# A minibinder against a Hymenobacter outer membrane beta-barrel protein

The target was an outer membrane protein beta-barrel domain-containing protein from Hymenobacter.

Target sequence: MLSHLLLTAGLLGTLLPLSSSAQVVPASSRFYVGVGANLLSNLPFKDRGIVPRLIGPALTAGVQFTPRLAGQVGLSYHWERDSYEYIGSSNPSFTAIQRVSYVHVPVLLRYTLTTPVENLHVDILGGATLVHAAGHLTYESNGPIDPALRESRTSDTRLNLTLGPAVRAAISSHLDLTVNGLVSMRVDKVYNFSDRFFLNTSLGLNYKFG

Starting binder: PSEEEKERRKKFEELIEKQKEIAEKGGGKNQAKFLKIMAKIFEVILQDEELKEEFKKENKEIQELYLNG

Predicted structure:
Amino acid sequence: MLSHLLLTAGLLGTLLPLSSSAQVVPASSRFYVGVGANLLSNLPFKDRGIVPRLIGPALTAGVQFTPRLAGQVGLSYHWERDSYEYIGSSNPSFTAIQRVSYVHVPVLLRYTLTTPVENLHVDILGGATLVHAAGHLTYESNGPIDPALRESRTSDTRLNLTLGPAVRAAISSHLDLTVNGLVSMRVDKVYNFSDRFFLNTSLGLNYKFG
Amino acid sequence: PSEEEKERRKKFEELIEKQKEIAEKGGGKNQAKFLKIMAKIFEVILQDEELKEEFKKENKEIQELYLNG
Repeated sequence: MLSHLLLTAGLLGTLLPLSSSAQVVPASSRFYVGVGANLLSNLPFKDRGIVPRLIGPALTAGVQFTPRLAGQVGLSYHWERDSYEYIGSSNPSFTAIQRVSYVHVPVLLRYTLTTPVENLHVDILGGATLVHAAGHLTYESNGPIDPALRESRTSDTRLNLTLGPAVRAAISSHLDLTVNGLVSMRVDKVYNFSDRFFLNTSLGLNYKFG
Repeated sequence: PSEEEKERRKKFEELIEKQKEIAEKGGGKNQAKFLKIMAKIFEVILQDEELKEEFKKENKEIQELYLNG
């Protein structure tokens, strides 16, 4: 399903009126830092489109190398927790509790496709994203449980190649509103092509300085 | 092996396969379904030491699939 792509396009479209309604002179700045939110989604090509998963906070830091080229590193954190209680017909009850976290560290180059002196920009972001995932699953029961089955801890660190568009709108001389739609492909797993793609949609504010 | 043991093993294998399919889709809305099936697997293995040992091996793969989904 293309709903996530349409949402991304819709968010990008809403930035155009903001740029046209305010005249902002962009600062000449070497550095930027940003805060925002990122929506992690799956892109399983065998299914009917984008599957939203988790929203989390995001940070960005970047360096402008030329008027069109910048490098940036980010950090985002996503978390989920749920539990399920099962009461069997023979009267044992079981509660499974799972906590999962993901830390994303994108390391990207940003190339500006539009004229650098304008207050609305379209960029291409590309590079790699390091992902650390950790899960903790525990079981509780009103009956005895083998201690080795009582909990499970798993972690994984992986590398994705990342590419996608971004829009930046200057809202003041030092602040940009940003929207990114980045597709990532896992490169350390070669078995299932359709399960290797993810979409990260983000909204943020960058403070430019220096 | 008894007919009861054969049925438990069949159910265990079906649940493990289903759990791997769910895990490959990852978390979010699938987390509740993942936990539901895990609880059903746990009920099946409580009375069978051989299946408990097999579960310990299978669960490592299942958790890795979930984190990578």

All structures and shifts in binding were computed, not measured.

## Helices 2 and 3 against the strands

Trial 1 made F55->L in the starting binder, the first baseline. The variant was predicted to bind about as well. The phenylalanine had rested on target L149, which leucine only grazed, so that contact appeared dispensable. The change was not kept.

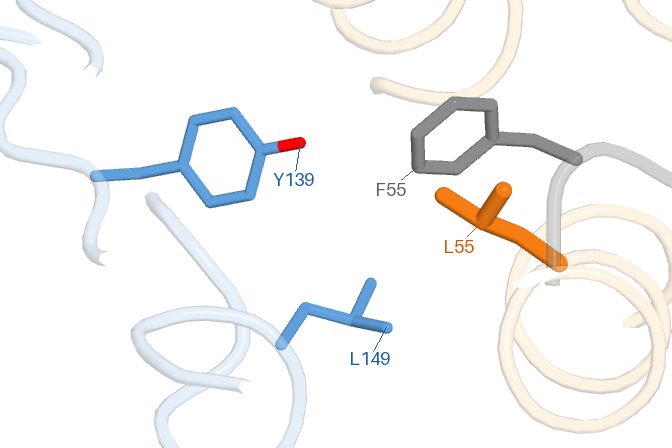
F55->L near target Y139 and L149, with the old side chain gray, the new one orange and target residues blue. The close-ups each come from a single predicted structure, whose polar contacts are dashed; a bond that most other predictions lack is treated as absent in the text.

Trial 2 tried Q31->Y, which was computed to be unfavorable. The glutamine, on helix 2, had packed against target E80 and D82 and hydrogen-bonded to Q98. The variant could not be placed reliably; perhaps a rigid ring fitted this polar patch poorly.

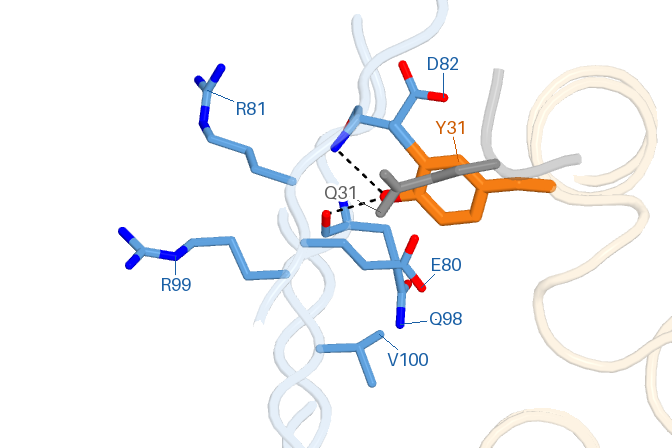
Q31->Y near target E80, D82 and Q98.

Trial 3 paired Q31->Y with Y66->H, and the complex was expected to form less readily. Binder Y66 had hydrogen-bonded to target E80 and lain against Q98 and V100. No dependable pose emerged, so histidine evidently did not rescue the tyrosine at 31.

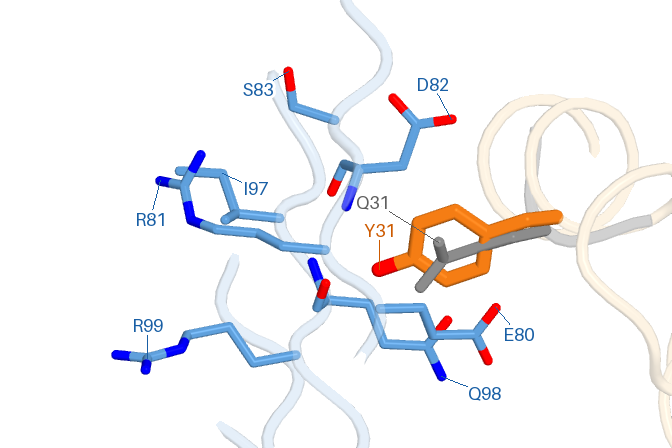
Q31->Y near target E80, D82 and Q98, with the variant laid onto the earlier design's pose.

Trial 4 combined K25->H and N59->F, with predicted binding about the same. F59 traded a hydrogen bond to target S152 for packing on L137, Y139, L149 and S152. However, binder M38 lost target L137 and Y139, and position 25 lost its backbone bond to target N42. Gains and losses may have cancelled, and the baseline stood.

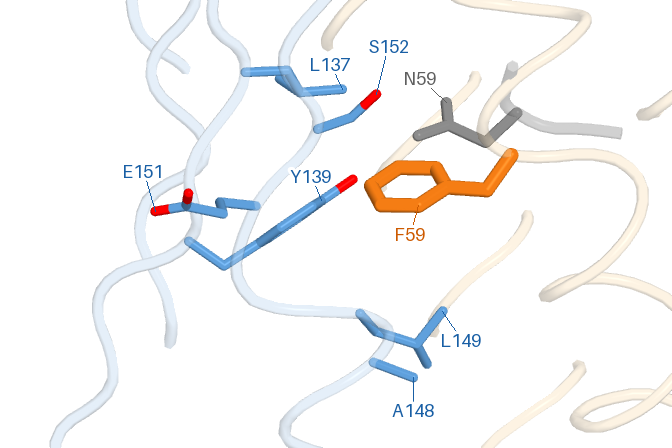
N59->F near target L137, Y139, L149 and S152.

Trial 5 introduced L35->F, F42->L, F55->H and Q63->F, a set modelled as unfavorable. Binder L35 had fitted against target D82, S83, A96 and Q98, and binder F42 against the hydrophobic F94, Y139, I145 and L149. Resizing either could have spoiled the fit, but the variant's placement was too uncertain to tell.

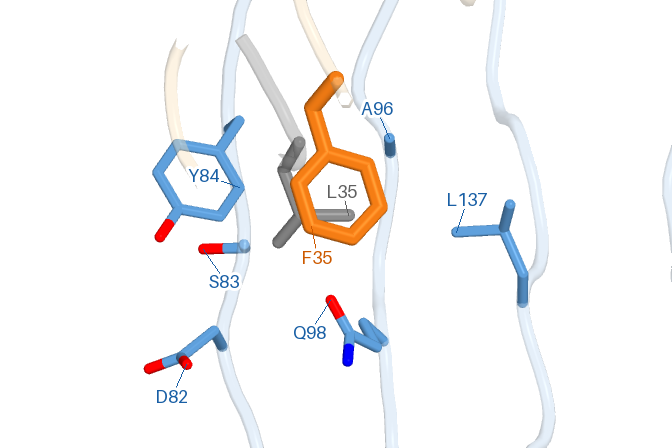
L35->F near target D82, S83, A96 and Q98.

Trial 6 made G28->K, L35->Y, F42->V and E43->L, and the complex was predicted to form less readily. Besides altering the same packing positions, the set removed a flexible loop glycine and the side chain that hydrogen-bonded to target Y86. There was no trustworthy pose, and no single change could be blamed.

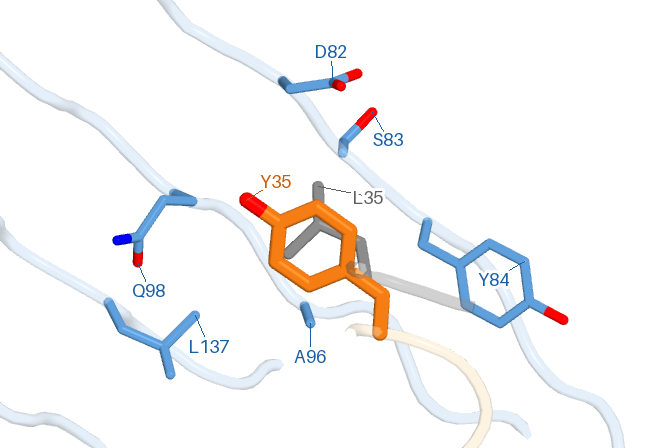
L35->Y near target D82, Y84 and Q98.

## The C-terminal tail and the helices

Trial 7 brought together A39->P, F42->L, N68->R and G69->N. The variant was predicted to bind worse, and its position on the target was unresolved. Proline may have distorted helix 2 where alanine had met target Y84 and Y86. Arginine may also have been repelled by target R158 and R186, the hydrogen-bond partners of binder N68.

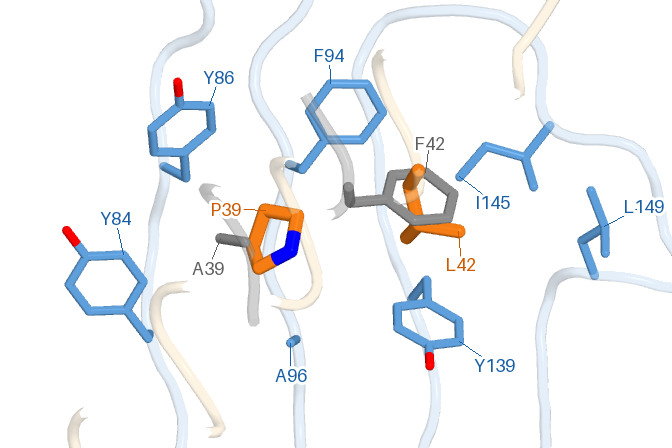
F42->L and A39->P near target Y84, Y86, F94 and Y139.

Trial 8 tested E64->W, computed to be unfavorable. The glutamate on helix 3 had only brushed target T154, and the variant gave no reliable pose, so the contacts did not explain the loss.

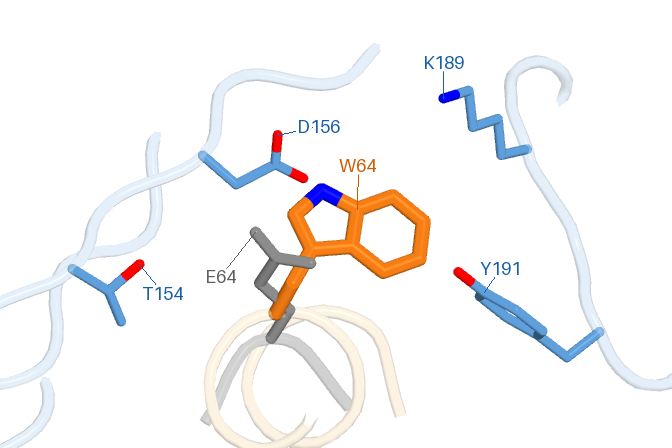
E64->W near target T154, D156 and K189.

Trial 9 joined L46->F with G69->W, and the complex was expected to form about as readily. The terminal tryptophan spread over target residues including L40, Y102 and F198 and hydrogen-bonded to target N42, while binder position 46 lost its packing on target F94. The broader tail contact brought no net gain in this pairing, and neither change was kept.

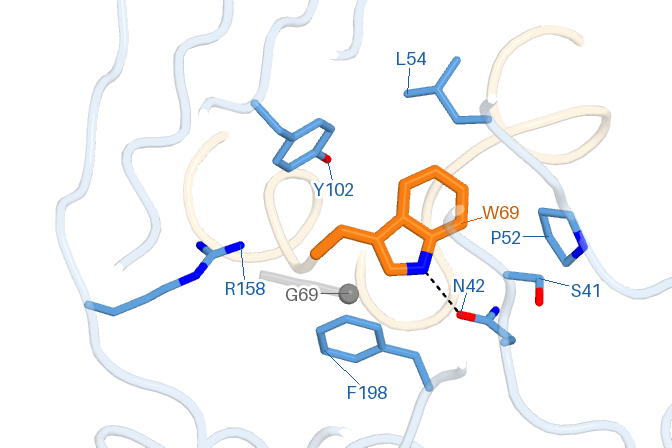
G69->W near target N42, Y102 and F198, with the old binder laid onto the new pose.

## The acidic patch and the aromatic surface

Trial 10 made Q31->K and N59->V, and the variant was predicted to bind far better. K31 gave up the hydrogen bonds to target Q98 for a salt bridge with E80, while staying against D82. V59 packed on target S152 where asparagine had hydrogen-bonded. A flexible cation plausibly suited the acidic patch better than glutamine or tyrosine, although neither change was tested alone. This became the baseline.

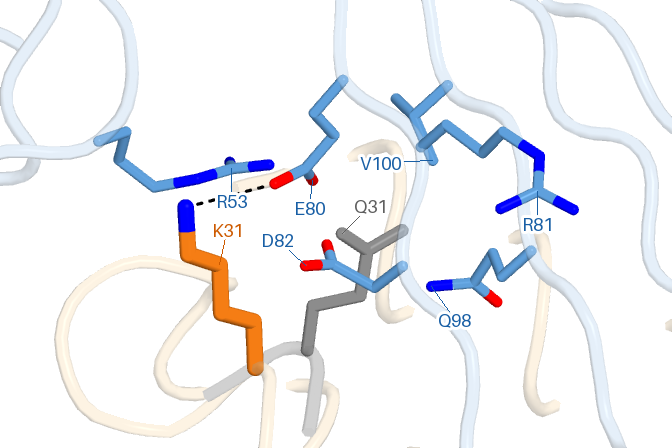
Q31->K near target E80, D82 and Q98.

Trial 11 tried E43->N, which was modelled as favorable. Asparagine kept the hydrogen bond to target Y86 and the packing on Y86 and F94, and added side-chain and backbone bonds to target N91. Binder L46 and Q47 also settled against N91, suggesting that the shorter, neutral side chain let this target loop come closer. The change was carried forward.

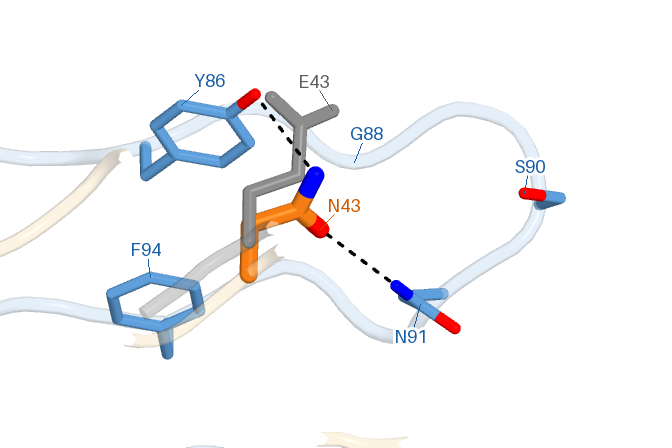
E43->N near target Y86, N91 and F94.

Trial 12 combined G26->L, G27->F, F42->W and K60->E. The complex was predicted to form far less readily and had no well-defined arrangement. The binder's loop may have needed its glycines to turn, or tryptophan may have crowded target F94 and Y139. The set also removed the lysine that bonded to the backbone of target R153.

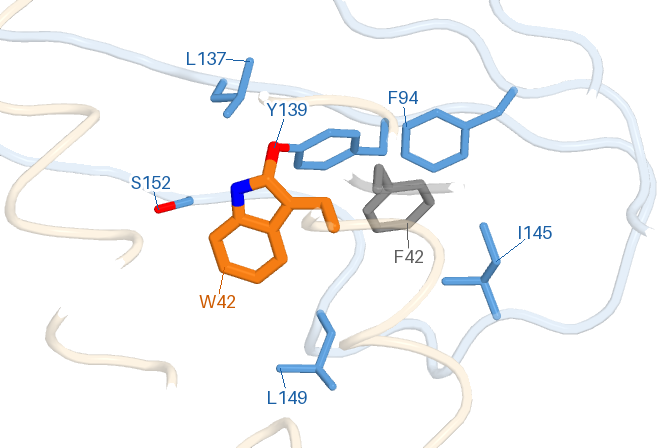
F42->W near target F94, Y139, I145 and L149.

## Around target Y139, L149 and T154

Trial 13 introduced A32->Q, E54->D, F55->Y and E64->K, giving better predicted binding. Q32 hydrogen-bonded to the backbone of target S83, where alanine had made no lasting contact. Y55 turned packing on target Y139 into a hydrogen bond and leaned on L149. K64 lay more firmly on target T154, while position 54 stayed out of contact. The new polar bonds may have outweighed losses such as binder Y66's bond to target E80, but individual credit was unclear. All four changes entered the baseline.

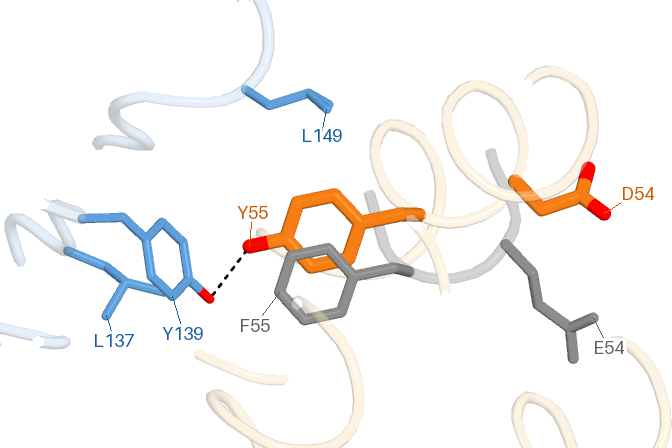
F55->Y and E54->D, shown with target L137, Y139 and L149.

Trial 14 tested K52->Q, computed to be strongly unfavorable. Lysine had lain against target L149, whereas glutamine hydrogen-bonded to the backbone of target P144 and D146. Binder Y55 lost its packing on L149, as did V59 on S152. The lysine's long nonpolar stem may have helped seat helix 3, and its charge may have complemented D146. K52 was retained.

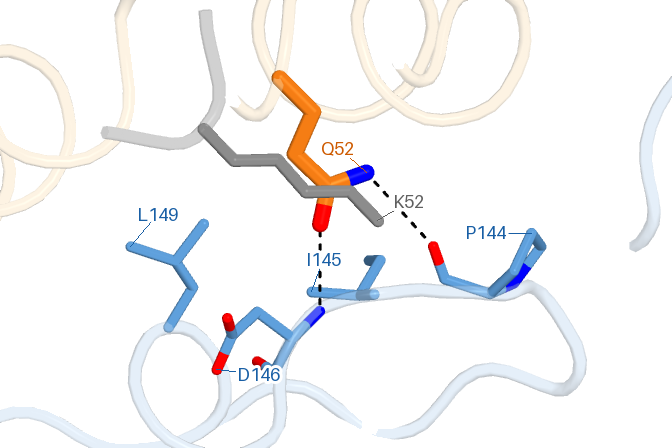
K52->Q near target P144, D146 and L149.

Trial 15 paired I45->D with L67->T, and the complex was expected to form less readily. Aspartate lost isoleucine's contact with target L149. Threonine kept target V100 and the backbone bond to R158 but no longer reached A133, A134 or S155. Lost nonpolar packing at either site was a likely cause, and the pair was dropped.

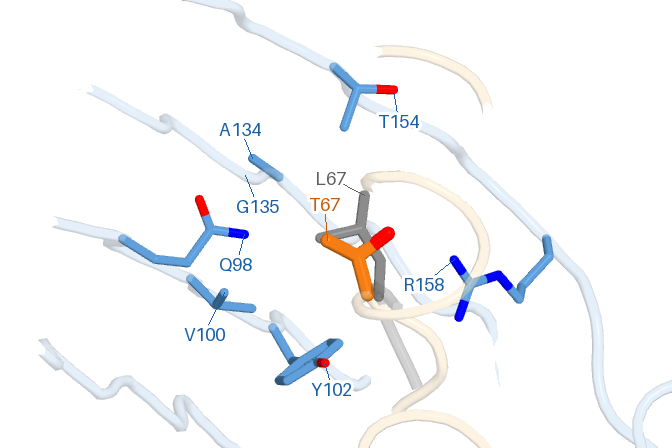
L67->T near target V100, A134 and R158.

Trial 16 made F42->L, Q63->E, K64->E and G69->N, and predicted binding was far worse. The binder shifted: L42 missed target L149, E63 hydrogen-bonded to Y139 instead of S152, E64 left T154, and N69 lost the backbone bonds to Y102 and H104. Binder K31 gained a salt bridge with target D82, but helix 2 lost contacts with Y84, Y86 and Q98, so the damage appeared widely spread. The baseline stood.

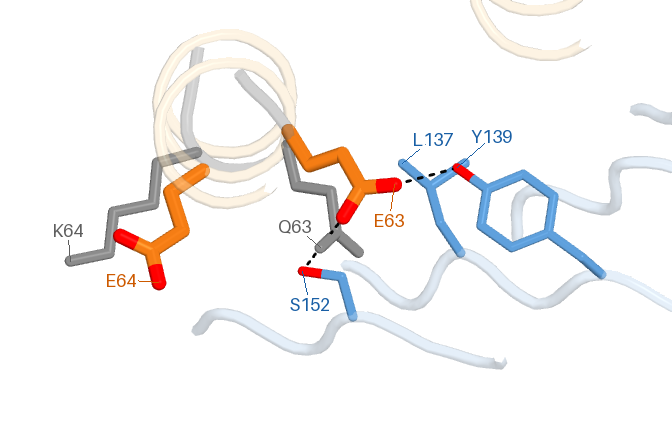
Q63->E and K64->E with target L137, Y139 and S152, the old binder laid onto the new pose.

## The whole interface

The best design came from trial 13 and was predicted to bind far better than the start, with a confidently modelled interface. It carried Q31->K, A32->Q, E43->N, E54->D, F55->Y, N59->V and E64->K.

Final binder: PSEEEKERRKKFEELIEKQKEIAEKGGGKNKQKFLKIMAKIFNVILQDEELKEDYKKEVKEIQKLYLNG

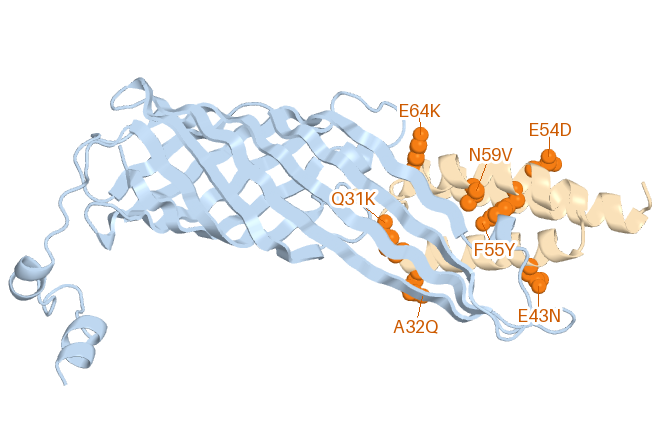
The final complex, with the target pale blue, the binder pale orange and side chains that differ from the start as orange spheres.

On binder helix 2, the predictions favored a flexible cation at 31 facing target E80 and D82, and a short neutral amide at 43 linking target Y86 and N91. Between them, the best design had a hydrogen-bonding glutamine at 32, leucine at 35, a small alanine at 39 against the target's aromatic rings, and phenylalanine at 42 on target F94, Y139 and L149.

They also favored surrounding target L149 with binder I45, K52 and Y55, the last offering a hydrogen bond to target Y139. Further along, binder V59, K60, Q63 and K64 followed the target strand from S152 to T154, and a hydrophobic L67 and the backbone of G69 held the tail. Among these preferences, only N43 and K52 were shown to be advantageous by single changes.

The predictions disfavored tyrosine at 31, tryptophan at 64 and glutamine at 52. They also went against sets that replaced binder F42 or the glycines at 26 to 28, put proline in helix 2, or made I45 and L67 polar. New contacts tended not to improve predicted binding when they came at the cost of packing on target F94, Y139 or L149.